The target is bacterial ribose 5-phosphate isomerase B: MRYRIAIGADHGGFELKEELKGFLREMGHQVQDLGTQGEESVHYPGFAVLVARQICQGEADRGILICGTGIGMSIVANRFPGVRAALCHDLYTAIMSRKHNDANCLVLGGRVLGKGLAKEMVRVWLETSFEGGRHELRLAQIRELEKQIPDQGGGC

The starting binder is a nanobody, numbered sequentially along its chain: QVQLQESGGGLVQAGGSLRVSCAASGRTSGLKVMAWFRQAPGKEREFLAAMNVNGAADYGDSVRGRFTISRDYAKNSVDLQLDGLRPEDTAVYYCAAVDKYPWEFTVESFDYWGQGTQVTVSS

The two are predicted to dock like this:
Amino acid sequence: MRYRIAIGADHGGFELKEELKGFLREMGHQVQDLGTQGEESVHYPGFAVLVARQICQGEADRGILICGTGIGMSIVANRFPGVRAALCHDLYTAIMSRKHNDANCLVLGGRVLGKGLAKEMVRVWLETSFEGGRHELRLAQIRELEKQIPDQGGGC
Amino acid sequence: QVQLQESGGGLVQAGGSLRVSCAASGRTSGLKVMAWFRQAPGKEREFLAAMNVNGAADYGDSVRGRFTISRDYAKNSVDLQLDGLRPEDTAVYYCAAVDKYPWEFTVESFDYWGQGTQVTVSS
């Protein structure tokens, strides 16, 4: 399956972003690198917004976000309706984020993960299908909650 | 409208270096990506390098490691440093730009084009 993948990182995730960009293209995916350049300290929220918007607007099939720990990237990305960002630390969480949660954005900690593990996580995450069934019902509940939050702009 | 003007082309001996520059003018605030292509006589336009507004750079396979794209923020321009030049690098070098983030760097991905600058590499 060939995906359109938007990727972004702050300076703490820059090295891993460049490594994964090459890896994803070798697998045959289309990759849109939304930043950063990596030579200067930058604020991670802007890159999370850029990737999340590509997903929310239907331009990207998947997103990958990387900062030092991944925590901030996941917080920002999950503010966007229809974005399901999963911060993963191992192969099991990467697999289950797909099977059970239909995650469309993988979030990684560039100071937490070695390149080898991160590549394997990306591979299995892109190859693992959503299981549907009761998990689809739970996703429907999340979508309903998104409509009910009074201060939501809802905009991508 | 956006207008692109290349400069810095010329004649250089094999093994030499050259720097080409692309200045953007007009309604440039919406541009997301600026790129370099080249076209040798009788050949199709070939992608060389791209840089987006966030500083991310991408390179074509034929020039990876030899050419370097950079931005000059003061001039609102994008430069391409051409190192290790060979006679087969002889071509017209074109600047291109687009107001969105493309998924692939093809001629069709870019809306704005410069007139080109000639680079000639002699043996």
């Amino acid at each position: 399956m060939r995906y359109r993948i938007a990727i972004g990182a702050d300076h703490g995730g820059f090295e891993l972003k460049e490594e994964l960009k090459g890896f994803l293209r070798e697998m045959g995916h289309q990759v849109q690198d939304l930043g950063t350049q990596g030579e200067e300290s930058v604020h991670y929220p802007g890159f999370a917004v850029l990737v999340a918007r590509q997903i929310c607007q239907g331009e990207a099939d998947r997103g990958i976000l990387i900062c030092g720990t991944g925590i901030g990237m996941s917080i920002v990305a999950n503010r966007f309706p229809g974005v399901r960002a999963a911060l993963c630390h191992d192969l099991y969480t990467a697999i289950m984020s797909r099977k059970h949660n239909d995650a469309n954005c993988l979030v990684l900690g560039g100071r937490v993960l070695g390149k080898g593990l991160a590549k394997e996580m990306v591979r299995v995450w892109l190859e693992t299908s959503f299981e549907g069934g009761r998990h689809e019902l739970r996703l429907a509940q999340i979508r309903e909650l998104e409509k009910q939050i009074p201060d939501q702009g809802g905009g991508c | 409208q956006v207008q692109l003007q290349e400069s810095g082309g010329g004649l250089v001996q094999a093994g030499g270096s050259l720097r080409v520059s692309c200045a953007a003018s007009g309604r440039t605030s919406g541009l997301k990506v600026m790129a370099w292509f080249r076209q040798a006589p009788g050949k199709e336009r070939e992608f060389l390098a791209a840089m987006n507004v966030n500083g991310a750079a991408d390179y074509g396979d034929s020039v990876r490691g030899r050419f370097t794209i950079s931005r000059d923020y003061a001039k609102n321009s994008v430069d391409l440093q051409l190192d290790g030049l060979r006679p087969e690098d002889t071509a017209v070098y074109y600047c291109a730009a687009v107001d969105k983030y493309p998924w692939e760097f093809t001629v069709e991905s870019f809306d704005y084009w410069g007139q080109g600058t000639q680079v000639t590499v002699s043996s």

The site centers on the target strand from Gln30 to Asp33 and the loop that follows, with another strand at Arg4 and Ile5 and helices nearby. The binder's CDR2 loop meets the target around Asp33 and Leu34, and its CDR3 loop lies over the strands. Structures and binding effects throughout are a model's predictions, and none has been measured. Each variant is compared with the template, the best design up to that point.

## Variant 1: E104P

The binder's Glu104, in CDR3, only grazes target Gln30. With E104P adopted, the binder is predicted to bind far more loosely, so the template stays. The variant has no reliable placement on the target. Losing so faint a contact explains little, but proline restricts the backbone and may distort the loop.

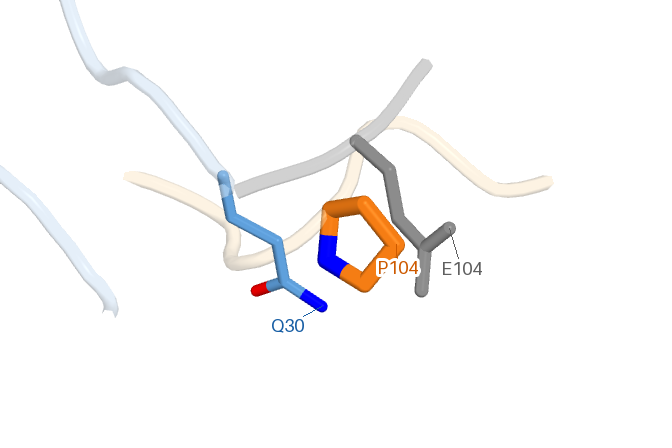
E104P near target Gln30, with the old side chain gray, the new one orange and the target's residues blue. These views use one predicted model apiece and draw its polar contacts as dashes; the discussion ignores those that don't recur across predictions.

## Variant 2: Y101K

Binder Tyr101, in CDR3, rests on target Gln32 and Leu34 and hydrogen-bonds to Gln32 through its backbone. With Y101K present, the predicted hold loosens, and tyrosine is kept. Lysine preserves these contacts, but binder Asn54 loses its hydrogen bond to the target's Leu34 backbone. A flexible, charged chain probably covers leucine less well than a ring does.

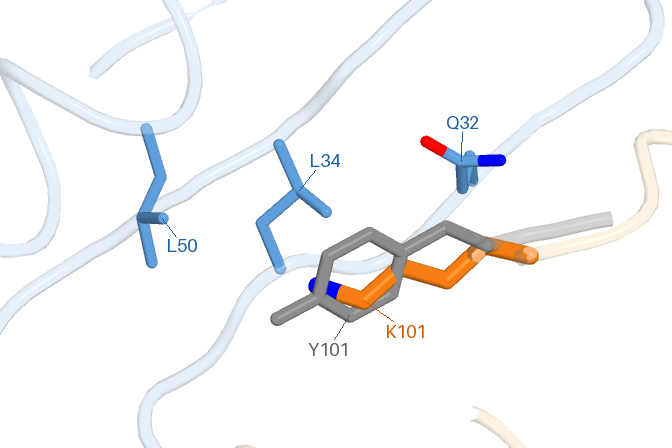
Y101K with target Gln32, Leu34 and Leu50.

## Variant 3: A56I

Binder Ala56, in CDR2, touches target Asp33. A56I is computed to favor binding and enters the template. Isoleucine also reaches target Gly35 and Gln37, and binder Trp103 gains a hydrogen bond to the target's Glu59 backbone. These gains appear to outweigh the loss of the bonds from binder Ala57 and Asp58 to target Lys21.

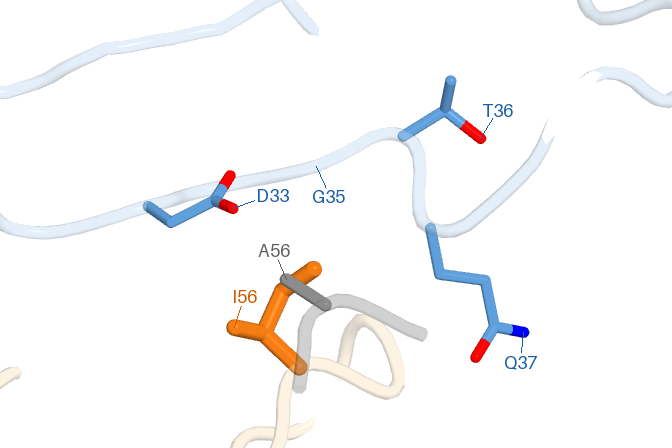
A56I with target Asp33, Gly35, Thr36 and Gln37.

## Variant 4: G55P

The binder's Gly55, in CDR2, just brushes target Gln37. The modeled complex suggests that G55P loosens binding, so it is dropped. Proline does pack against Gln37, but its ring may force an unsuitable backbone shape on the loop.

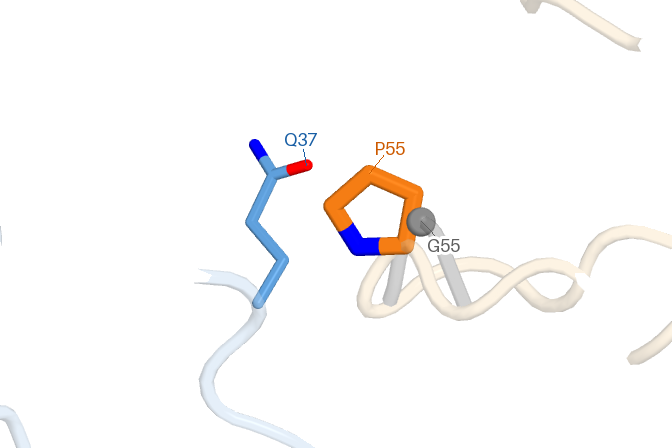
G55P beside target Gln37.

## Variant 5: N52T

Binder Asn52, in CDR2, hydrogen-bonds to the backbone of target Asp33. The N52T variant is predicted to be a far worse binder than the template and is discarded. The model cannot place it with confidence. Threonine is polar too, but is perhaps too short to reach where the asparagine amide does.

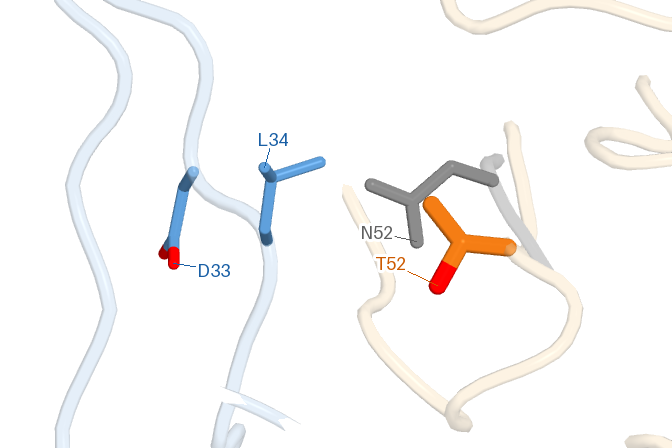
N52T with target Asp33 and Leu34.

## Variant 6: Y101N

Y101N replaces the binder ring that lies on target Gln32 and Leu34. The binder ends up with weaker predicted binding, and tyrosine remains. Asparagine keeps only the backbone bond to Gln32, and binder Asn52 and Asn54 lose their bonds to the target backbone. Binder Asp58 regains target Lys21 but nears the like charge of target Asp33. Removing the ring seems to unsettle CDR2 as well.

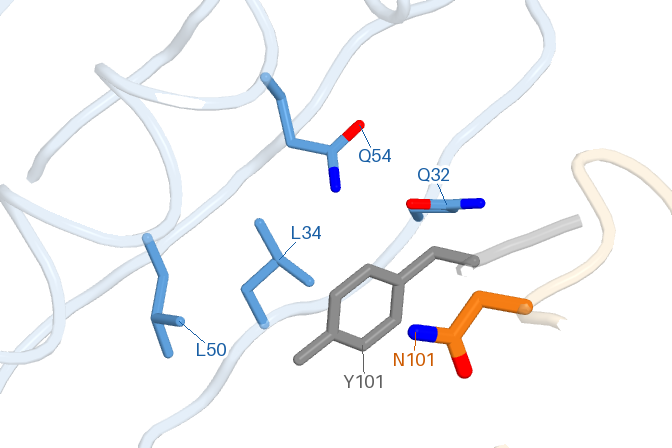
Y101N with target Gln32, Leu34, Leu50 and Gln54.

## Variant 7: G55L

G55L adds a large side chain where binder Gly55 skims target Gln37. Once it is adopted, the binder is expected to bind about as before, and the template is unchanged. Leucine packs on Gln37 to no clear benefit. Since bulk is tolerated, proline's difficulty probably lies in its backbone.

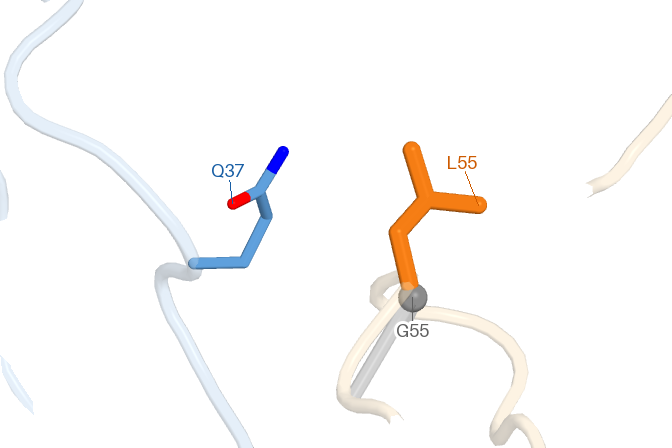
G55L beside target Gln37.

## Variant 8: D58Y

Binder Asp58, in CDR2, forms a salt bridge with target Arg25. With D58Y in place, the predicted hold loosens sharply, so aspartate stays. No dependable complex emerges. The mutation both removes a charge and adds a bulky ring, and this variant cannot separate the two effects.

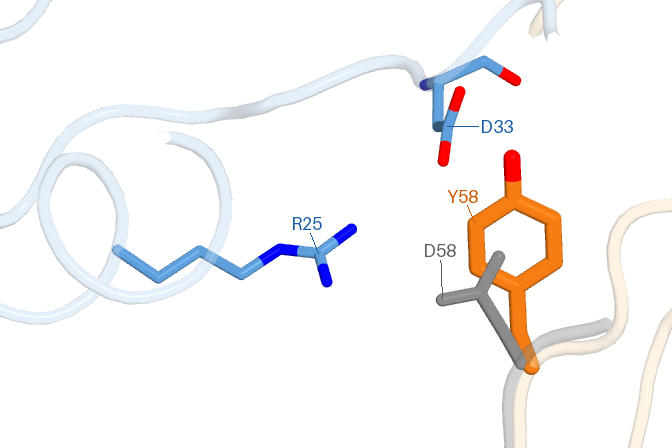
D58Y laid onto the template's pose, with target Arg25 and Asp33.

## Variant 9: W103Y

The binder's Trp103, in CDR3, packs on target Arg4 to Ala6, Gln30 to Gln32, Glu59 and Ala60, and hydrogen-bonds to the Glu59 backbone. W103Y is predicted to be strongly unfavorable and is set aside. Tyrosine loses Ala6, Glu59 and Ala60, and the backbone bond to target Gln32 shifts from binder Tyr101 to Pro102. A single ring apparently cannot span this pocket as the indole does.

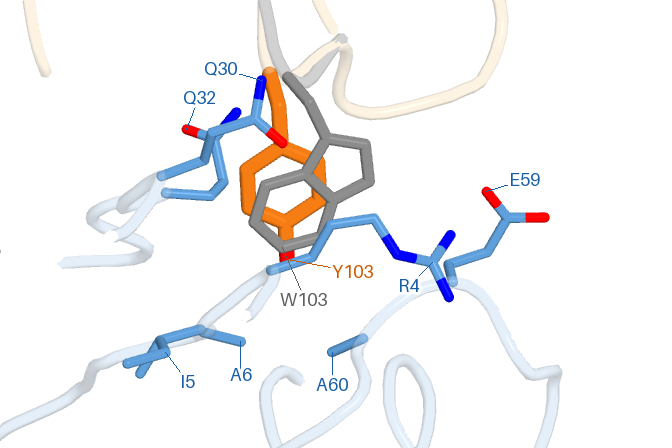
W103Y with target Arg4, Ile5, Ala6, Gln30, Gln32, Glu59 and Ala60.

## Variant 10: Y101R

Y101R puts a long, positive side chain where binder Tyr101 covers target Gln32 and Leu34. The modeling suggests much looser binding, and the template stands. With no trustworthy pose, there are no new contacts to inspect. As with lysine, charge may be a poor match for the surface around the leucine.

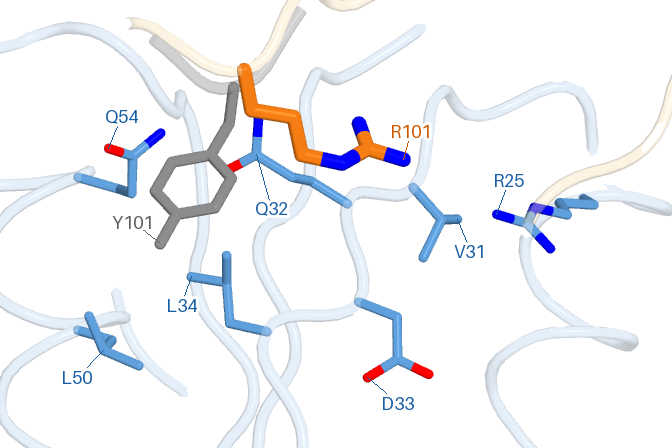
Y101R laid onto the template's pose, with target Arg25, Val31, Gln32, Asp33, Leu34, Leu50 and Gln54.

## Variant 11: N54T

Binder Asn54, in CDR2, packs on target Leu34 and hydrogen-bonds to its backbone. The N54T variant is a better predicted binder and becomes the template. Threonine keeps both interactions and adds target Phe47, plausibly because it pairs a hydroxyl with a nonpolar methyl group. Binder Asp58 loses its salt bridge to target Arg25, so that bridge looks dispensable, and tyrosine's bulk may have been the trouble in D58Y.

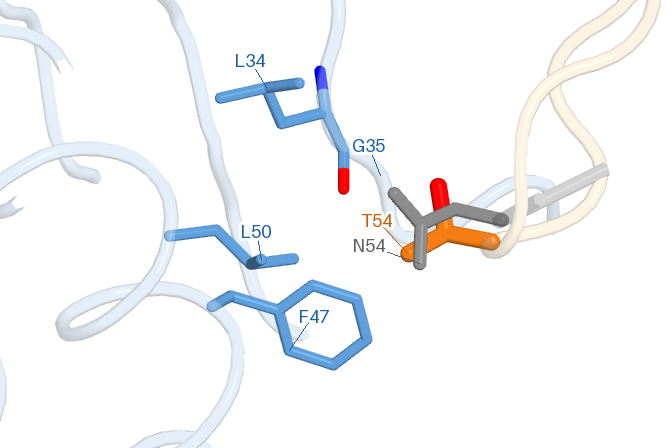
N54T with target Leu34, Gly35, Phe47 and Leu50.

## Variant 12: Y101F

Y101F removes the hydroxyl from the binder ring on target Gln32 and Leu34. The binder ends up binding better in the model, and the mutation is carried forward. Phenylalanine keeps the old contacts and also reaches target Leu50 and Gln54, while binder Pro102 adds a backbone bond to Gln32. Without the hydroxyl, the ring can probably settle closer to the helix.

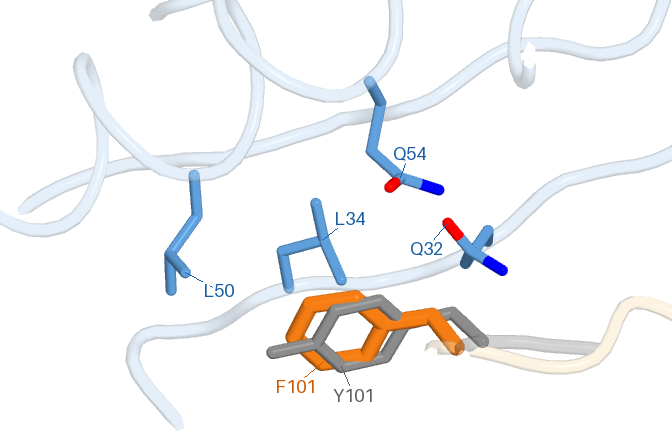
Y101F with target Gln32, Leu34, Leu50 and Gln54.

## Variant 13: I56L

Binder Ile56 lies against target Asp33, Gly35 and Gln37. Once I56L is made, the binder is predicted to bind far more loosely, so isoleucine is retained. Leucine touches only Asp33, and binder Pro102 loses its bond to target Gln32. The two side chains are isomers, which suggests that isoleucine's branch near the backbone is what fits this loop.

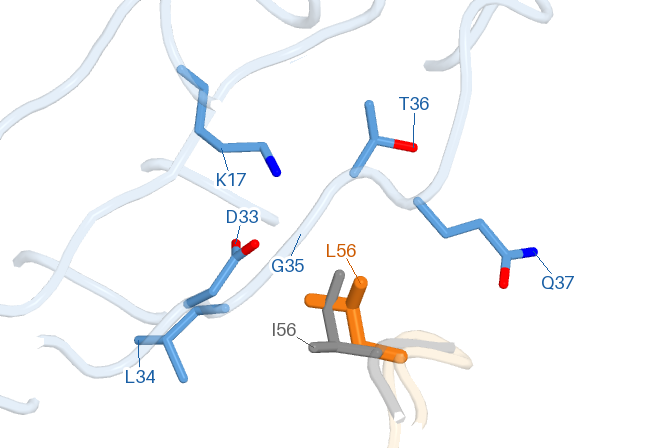
I56L with target Lys17, Asp33, Leu34, Gly35, Thr36 and Gln37.

## Variant 14: F101T

Binder Phe101 covers target Gln32, Leu34, Leu50 and Gln54. With F101T present, the hold is expected to weaken greatly, and the mutation is dropped. Threonine hydrogen-bonds to Gln54 and still touches Gln32, but loses both leucines and the backbone bond to Gln32. The new polar contact seems a poor trade for the nonpolar packing.

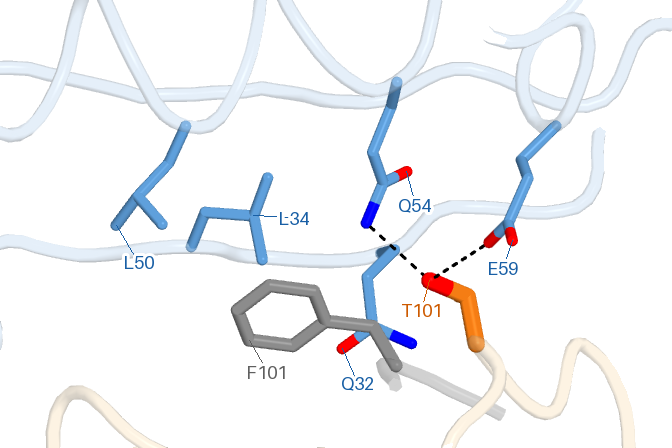
F101T with target Gln32, Leu34, Leu50, Gln54 and Glu59.

## Variant 15: F101W

F101W enlarges the binder ring that sits between target Gln32, Leu34, Leu50 and Gln54. It is computed to be unfavorable for binding, and phenylalanine stays. Tryptophan touches the same residues and keeps the backbone bond, so the contacts do not explain the result. The larger ring may fit less comfortably.

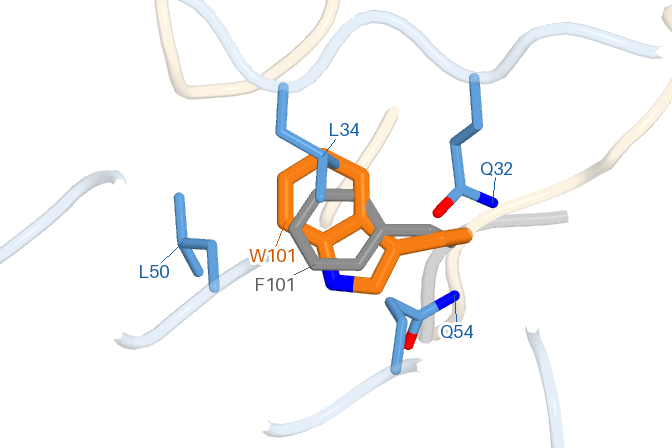
F101W with target Gln32, Leu34, Leu50 and Gln54.

## Variant 16: K100S

The binder's Lys100, in CDR3, has no lasting contact with the target. The modeled complex suggests that K100S leaves binding about the same, and the template is kept. Serine makes no stable contact either, consistent with a side chain outside the interface.

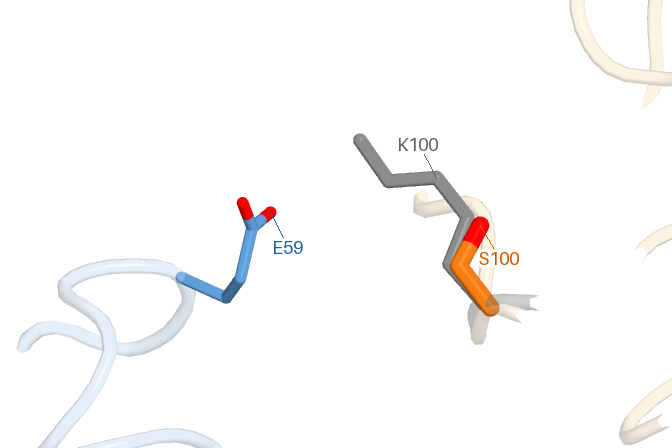
K100S with target Glu59.

## What the target wants

The best design carries N54T, A56I and Y101F, and is predicted to bind far better than the starting nanobody, with a confidently modeled interface: QVQLQESGGGLVQAGGSLRVSCAASGRTSGLKVMAWFRQAPGKEREFLAAMNVTGIADYGDSVRGRFTISRDYAKNSVDLQLDGLRPEDTAVYYCAAVDKFPWEFTVESFDYWGQGTQVTVSS

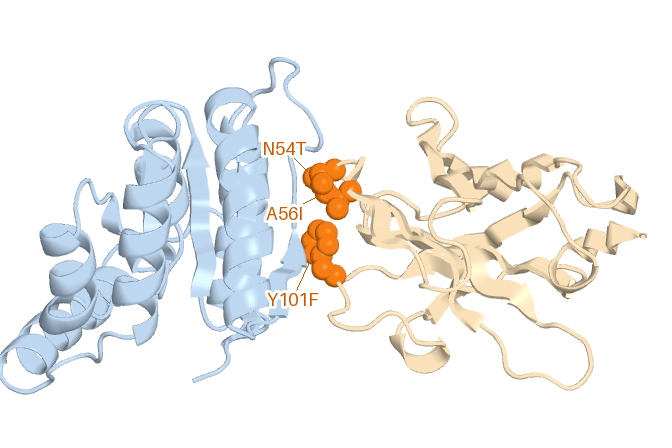
The final complex, with the target pale blue, the binder pale orange and the side chains that differ from the start as orange spheres.

The predictions favor hydrogen bonds to the target's backbone, surrounded by closely fitted nonpolar packing. In CDR2, binder position 52 suits an asparagine that reaches the target's Asp33 backbone. Position 54 suits threonine, which bonds to target Leu34 and touches Phe47, and position 56 suits isoleucine against the target's Gly35 and Gln37.

In CDR3, they favor phenylalanine at position 101, covering target Leu34 and Leu50, with the backbones of binder residues 101 and 102 bonded to target Gln32. Position 103 suits tryptophan, spanning from the target's strands to Glu59 and Ala60.

The modeled results argue against charged, small polar or oversized residues at binder position 101, and against proline at 55 or 104. Tyrosine at 58 or 103, threonine at 52 and leucine at 56 also fare badly. The salt bridges to target Lys21 and Arg25 appear expendable, and neither leucine at binder position 55 nor serine at 100 brings a predicted gain.